# Designing a minibinder against a Micrococcales PKD domain

A helix lying across β-strands has to fit its side chains among exposed hydrophobic residues while finding partners for the backbone polar groups it covers. That was the problem posed by this site on a PKD domain-containing protein from Micrococcales. All structures and binding effects described here were inferred by computation, not observed in experiments.

Target sequence: MVNVLHTDPSTQLLNTELLDTPVAIRATPISYHWDLGDGNTITTTNPGKPFPSETVSSTYTQEGWYDITLTTTFSGQFSVAGGEWQDIDGTIEIISDPVPVYSKSLESRLVNGDVPVDEDDDPWIPERSHDTEGPSDPEARHREI

Starting 70-residue binder: PPPFTREDLRAVLREVEETMEEASRRFGFRVNIRDFREAAERYIEEADDEEEFNQILFWLLLAQVAFSNA

The predicted pose of the binder on its target:
């Protein structure tokens, strides 16, 4: 699976020409919006601190399959012929493909703390189906960090 | 210099759409290209002056940068 839960916070640069005039464009990520698949969302605005994927399973209260989606918002600036950088009105959002994760119950983790004998297809992680979908969190909230 | 035409802006939009399609295939993200195109075409059609044309152009180039380096 592509590692879309981690992003590079660096500014992206394009140099081009418009009507024979040099133009530089730079795009800077200014926020990261995480949809956890159960109704909970998290927005971070610190480009150096993406939401780490290793803590995702600990945020769910119910066992099941969830889809995690990241939306990265970019702002931008332009410079004409090496002049001063000026703000571009508006932003661009990039939305990741959903990343499926299975959240085990605390009871399941305690009983099966060690990995079962069949590690290739972990028998404790069921196939995704209507019956194994994680439910919505009735206390879901949006958090800004 | 003279302002960019609506045709120039639409040509840039087509290039951005091609970049969005390529990035979606290579990097595994969803892009609602139809919605993006419809919004951009609305902005291009409604723009009246050089300042608005320039801002749309730079916004399209912002999209080009963001999707090219995803």
């Amino acid at each position: 699976m592509v590692n879309v839960l981690h992003t590079d916070p660096s500014t992206q640069l394009l140099n081009t020409e418009l009507l024979d005039t040099p133009v530089a464009i730079r795009a800077t990520p200014i926020s990261y919006h995480w949809d956890l698949g159960d109704g909970n969302t998290i927005t971070t605005t610190n480009p150096g601190k993406p939401f780490p994927s290793e803590t995702v399973s600990s945020t769910y209260t119910q066992e099941g399959w969830y889809d995690i989606t990241l939306t990265t918002t970019f702002s931008g600036q332009f410079s004409v012929a090496g002049g001063e950088w000026q703000d571009i009105d508006g932003t661009i959002e990039i939305i990741s493909d959903p990343v499926p994760v299975y959240s085990k119950s605390l009871e399941s983790r305690l009983v099966n703390g060690d990995v079962p004998v069949d590690e290739d297809d972990d028998p404790w992680i069921p196939e995704r189906s209507h019956d194994t979908e994680g439910p919505s969190d009735p206390e879901a909230r949006h958090r800004e960090i | 210099p003279p302002p960019f035409t609506r045709e120039d802006l639409r040509a840039v939009l087509r290039e951005v759409e091609e970049t969005m399609e390529e990035a979606s295939r290579r990097f595994g993200f969803r892009v609602n290209i139809r919605d993006f195109r419809e919004a951009a075409e609305r902005y291009i059609e409604e723009a009246d002056d050089e300042e608005e044309f320039n801002q749309i152009l730079f916004w399209l180039l912002l999209a080009q940068v963001a999707f090219s380096n995803a």

The binder's third helix supplied most of the starting contacts, helped by two loops. Each candidate was built on the best design so far and compared with it. Changes always refer to the binder, and target residues are labelled as such.

## Helix 3 and the target's D89 loop

The first candidate combined Y43R, at a helix 2 position with no stable contact, and F58Y, where phenylalanine lay against target F78 and I88. Predicted binding was improved, and this became the best design so far. R43 hydrogen-bonded to the backbone of target D89, while Y58 kept the ring's contacts and added target I25. Either change could have helped.

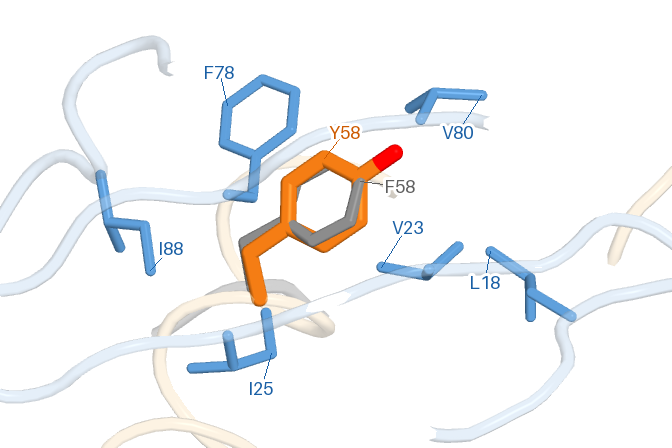
F58Y near target I25, F78 and I88, with the old side chain gray, the new one orange and target residues blue. Each close-up shows one of several predicted models, with close polar atoms joined by dashes; the text follows the consensus of the predictions, so the two can differ.

Q55H, L61I and A66F came next. Q55 had hydrogen-bonded to the backbone of target D89, L61 had touched target I25, and A66 target F74. The calculation disfavored the set, and it was dropped. H55 kept the bond, I61 kept its contact and F66 added target I92 and I94. However, binder W59 lost target I92, so the larger ring may have displaced its neighbors.

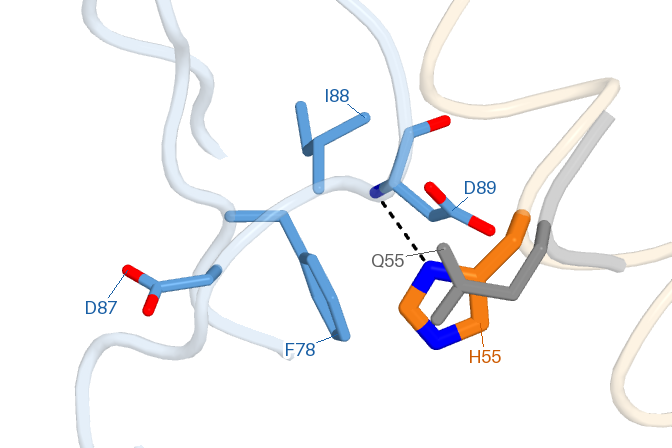
Q55H beside target F78, I88 and D89.

G28N altered a loop residue grazing target D97, and V65R replaced a valine resting on target Q12, L14, I25 and A27. The pair was predicted to diminish binding sharply and was discarded. N28 still only grazed the target. R65 bonded to the backbone of target L13 but lost I25 and A27, suggesting that a long, charged side chain suited this largely nonpolar patch poorly.

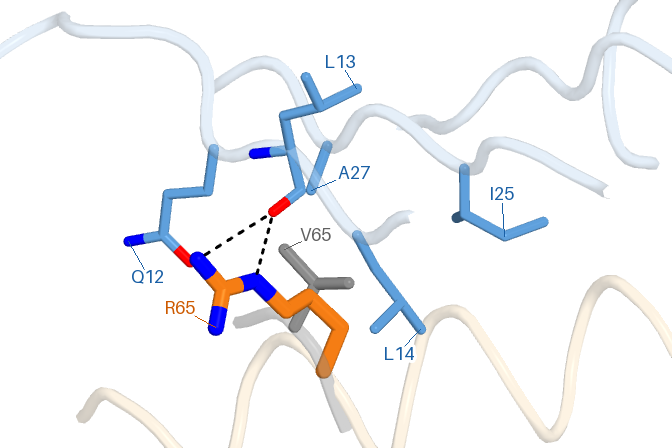
V65R among target L13, L14, I25 and A27.

Another candidate carried Q55F, Y58F and N69H. The old residues had contacted target D89, the target's I25/F78/I88 cluster and target Q12, respectively. Predicted binding was greatly reduced, and none was kept. F58 and H69 gained contacts, and binder R43 formed a salt bridge with target D89. F55, though, touched only target F78, and its inability to hydrogen-bond to the loop was a plausible cost.

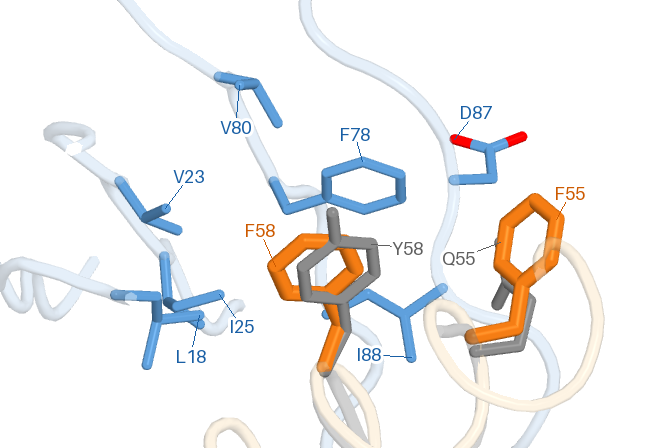
Y58F and Q55F near target I25, F78 and I88.

## The strand around target I92 and its surroundings

A63P and F67L changed two residues touching target I92, with F67 also reaching target I94. They were predicted to be tolerated but were not adopted. P63 retained I92 and L67 retained I94, which apparently sufficed despite proline's tendency to bend helices.

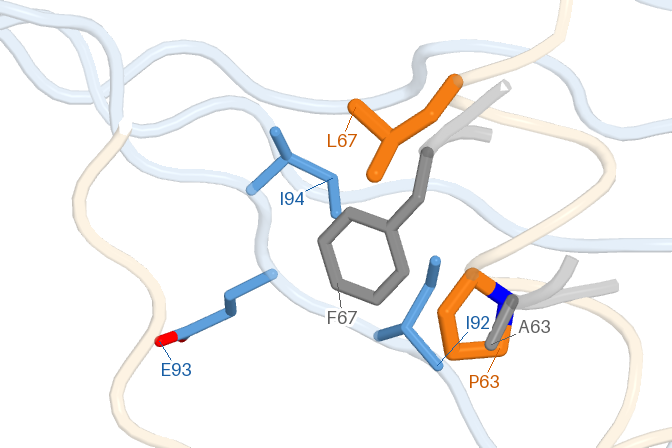
F67L and A63P along target I92, E93 and I94.

P3F replaced a proline that skimmed target L19, while Q55L removed the amide bonded to target D89. The calculation disfavored this candidate, so it was set aside. F3 settled against target L19, but L55 made no lasting contact and binder R43 also lost its bond to D89. Losing both polar links probably outweighed the hydrophobic gain.

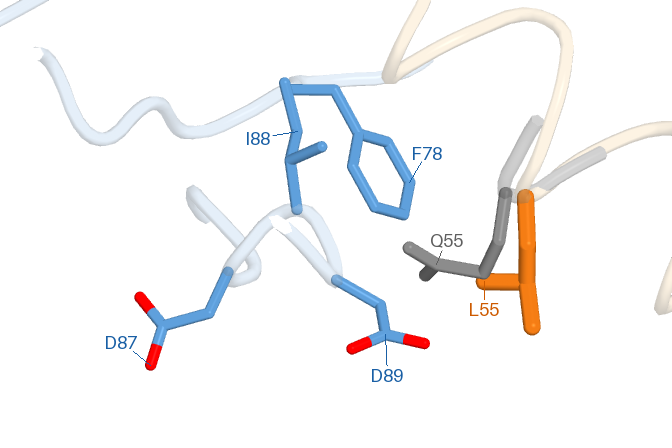
Q55L near target F78, I88 and D89.

F29M was paired with L62D. F29 had touched target S96, and L62 had sat among target A27, S75, G76 and I92. The pair was predicted to be severely damaging and was rejected. M29 made a backbone hydrogen bond with target D97, while D62 contacted only target I88. A carboxylate would be costly to bury in the space leucine had filled.

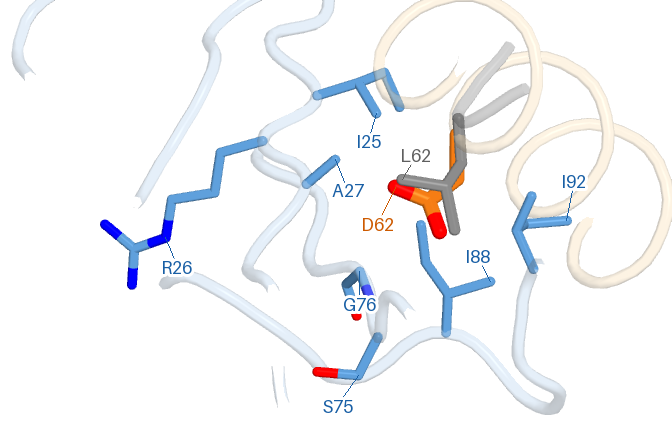
L62D among target A27, G76, I88 and I92.

F27L, at a position without steady contact, accompanied L62I in that same pocket and A63G beside target I92. Predicted binding was much reduced, and the changes were dropped. L27 stayed uninvolved, I62 lost target A27 and S75, and G63 scarcely reached I92. Isoleucine's early branch may have fitted badly, and glycine may have loosened the helix.

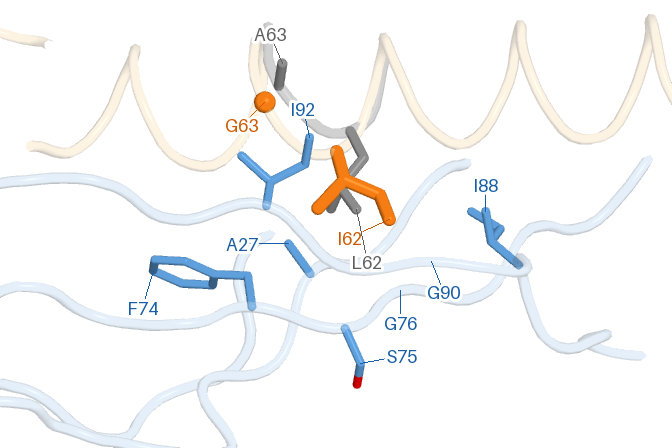
L62I and A63G near target A27, S75, G76 and I92.

N32Q lengthened a loop residue with no stable partner, and A63Y enlarged the alanine facing target I92. These were predicted to diminish binding and were not retained. Q32 reached target I95 and Y63 added target I94, but binder F67 lost I92 and binder A70 lost I94. The tyrosine may have crowded out existing contacts.

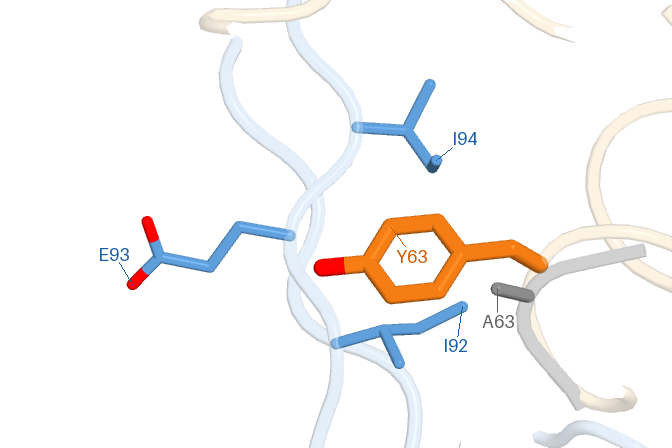
A63Y beside target I92, E93 and I94.

N32D and E41R, both at positions lacking steady contacts, were combined with A66V, where alanine touched target F74. The set was predicted to boost binding and became the best design so far. D32 and R41 remained unengaged, while V66 contacted target F74 and I92. Valine plausibly filled a small gap, although indirect effects of the two charge changes could not be excluded.

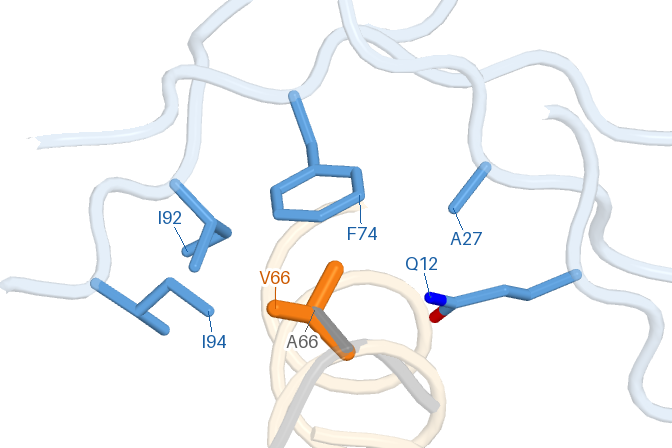
A66V near target F74, I92 and I94.

## The surface around target I25 and A27

I56L changed a residue without a lasting contact, and L62F replaced the leucine now touching target I25, A27, S75, G76 and I92. Predicted binding was reduced, so neither was kept. L56 remained unengaged. F62 added target F74, I88 and T91, yet both it and binder Y58 lost I25. The rigid ring may have been too large to sit as leucine did.

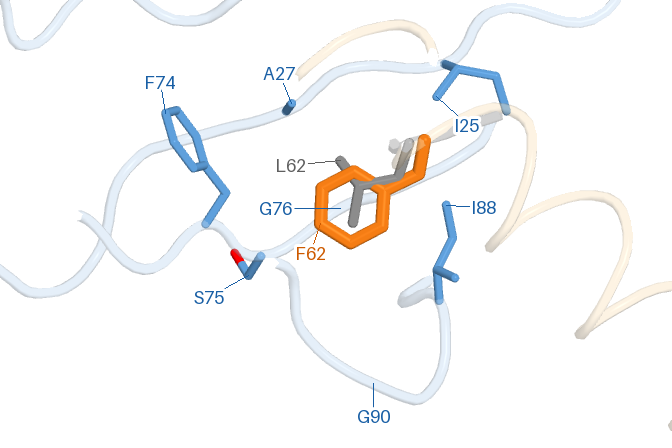
L62F among target I25, A27, F74 and I88.

The next candidate combined E51Y, W59Y and V65L. E51 had no steady partner, W59 lay over target G90 and I92 while bonding to the backbone of target T91, and V65 touched target I25. Predicted binding was essentially unchanged, and the set was not adopted. Y51 brushed target D89, Y59 preserved the T91 bond, and L65 spread across target Q12–L14 and I25–A27. Tyrosine seemed able to perform tryptophan's role.

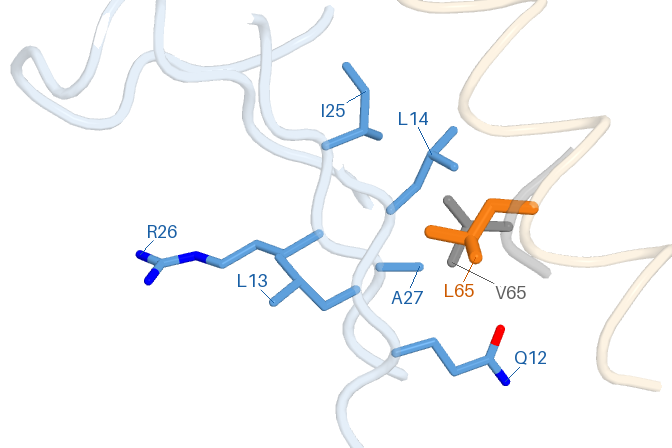
V65L between target Q12–L14 and I25–A27.

V65L, again replacing the valine on target I25, was also tried with P3E at an unengaged position and F29W beside target I94. The calculation had no clear preference, so the best design so far stayed. E3 reached target L19, W29 added target S96, and L65 made the same broad contacts. These additions did not explain the flat result.

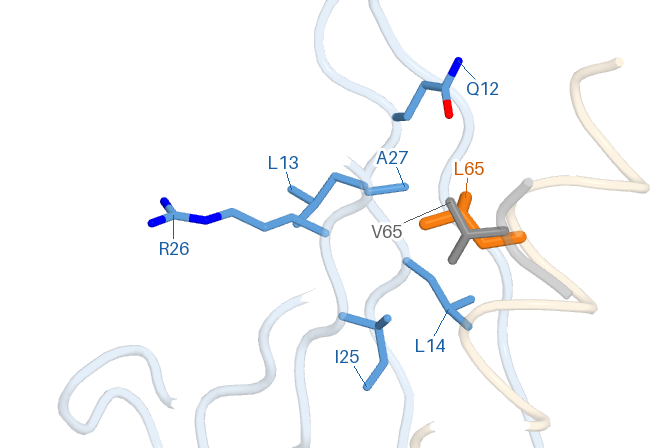
V65L near target L14, I25 and A27.

E15V, V65L and N69H replaced residues that respectively grazed target M1, touched target I25 and had no steady partner. They were predicted to be tolerated and were not carried forward. V15 made no stable contact, L65 again spread widely, and H69 met target Q12. These peripheral contacts may have counted for little.

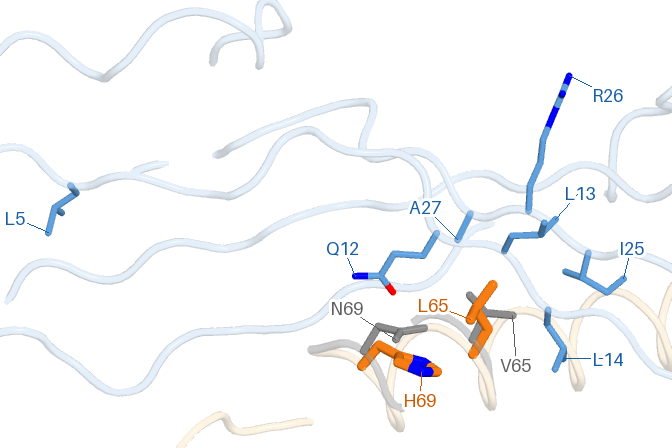
V65L and N69H near target Q12, L14 and I25.

## The target's F78 and I88 region and adjoining strands

G28I, Q55K and Y58K altered the glycine near target D97, the glutamine bonded to target D89, and the tyrosine covering target V23, I25, F78 and I88. The set was predicted to be damaging and was discarded. I28 and K55 made only glancing contact, K58 lost V23 and I25, and binder R43 lost its D89 bond. Lysine apparently replaced neither the amide's bonding nor the ring's breadth.

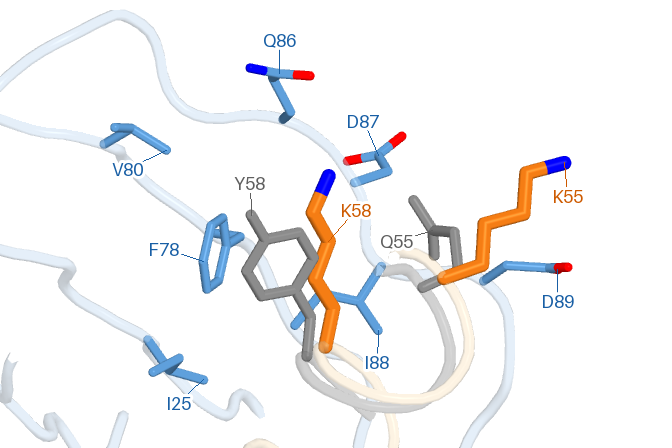
Y58K and Q55K near target I25, F78, I88 and D89.

L62F, in the pocket by target I25 and A27, was then paired with A63G beside target I92. The calculation disfavored the pair, and it was dropped. F62 again gained neighbors but lost I25, G63 hardly touched I92, and binder R30 lost its backbone bond with target I95. The bulky ring may have disturbed the fit beyond its own pocket.

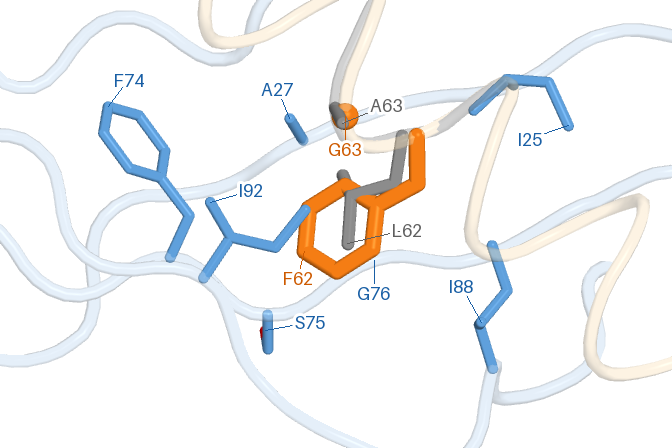
L62F and A63G near target I25, A27 and I92.

F29Y, L62M and V65L changed the residues on target I94, in the target's A27 pocket and on target I25, respectively. Predicted binding was about the same, and none was adopted. Y29 kept I94, M62 kept most of leucine's partners, and L65 shifted to target Q12–L14. Flexible, nonpolar methionine probably adapted to the pocket.

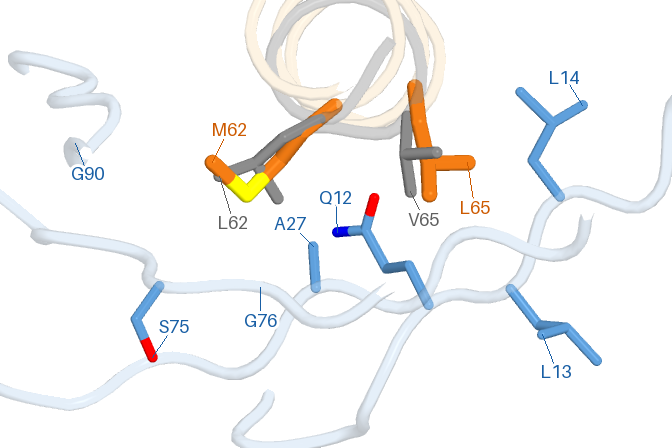
L62M and V65L near target L14, A27, S75 and G76.

F29Y and V65L, at the same contacts with target I94 and I25, were next joined by R30M, where the backbone bonded to target I95. This too was predicted to be tolerated without being carried forward. Y29 held I94, L65 spread over both strands, and M30 kept the bond, which needed no arginine side chain.

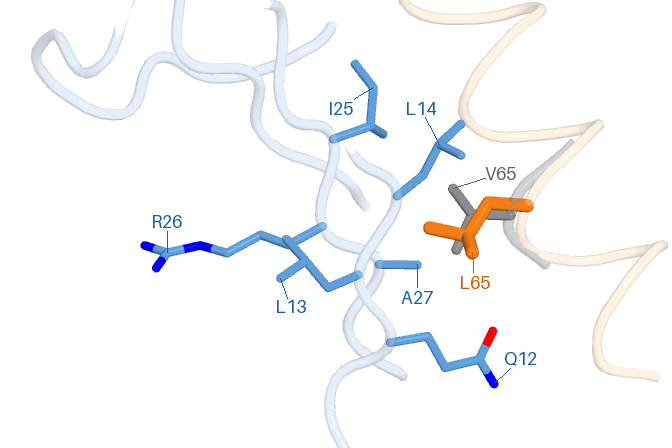
V65L beside target Q12, L14, I25 and A27.

R30N, Y58H and S68L replaced the residue bonded to target I95, the ring over target V23, I25, F78 and I88, and a serine touching target V4. They were predicted to diminish binding greatly and were rejected. The binder shifted position: N30 lost contact, H58 left V23 and I25 to bond with target D89, and L68 met target L14. Binder R43 and Q55 lost their D89 bonds. Several anchors moved together, so no single cause stood out.

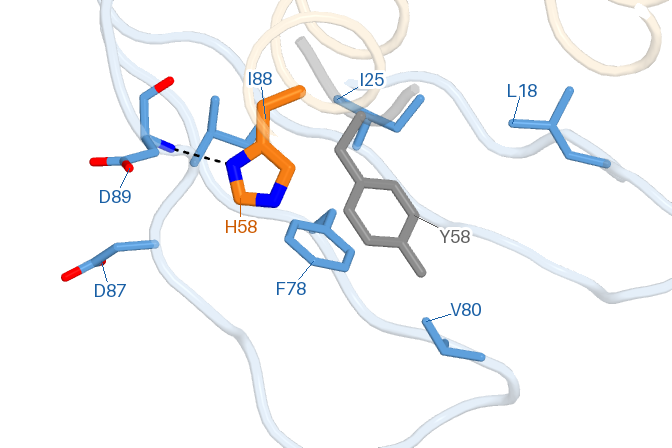
Y58H near target I25, F78, I88 and D89.

## The resulting interface

The best design overall carried Y43R, F58Y, N32D, E41R and A66V. Its predicted binding was improved over the start, and its interface was modelled with confidence.

Final sequence: PPPFTREDLRAVLREVEETMEEASRRFGFRVDIRDFREAARRRIEEADDEEEFNQILYWLLLAQVVFSNA

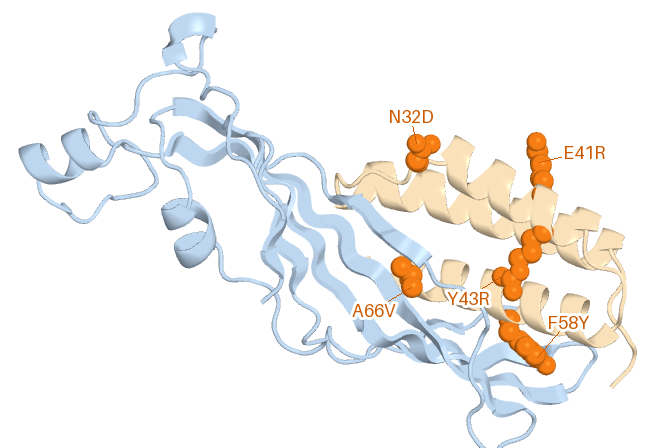
The final complex, with the target pale blue, the binder pale orange and side chains that differ from the start as orange spheres.

The predictions favored a hydrophobic helix 3 face with polar anchors beside it. On the binder, that meant a broad aromatic ring at 58, leucine or methionine at 62, a compact residue at 63 and valine at 66. Position 59 accepted tryptophan or tyrosine, 65 valine or leucine, and 67 phenylalanine or leucine. R43 and Q55 held the backbone of target D89, while the backbone at binder position 30 paired with target I95.

The calculation disfavored candidates that replaced Q55, put charges at 58, 62 or 65, placed rings as large as phenylalanine at 62, 63 or 66, or used isoleucine at 62 or glycine at 63. Because changes came in groups, these preferences remained inferences. Extra contacts alone did not reliably improve predicted binding.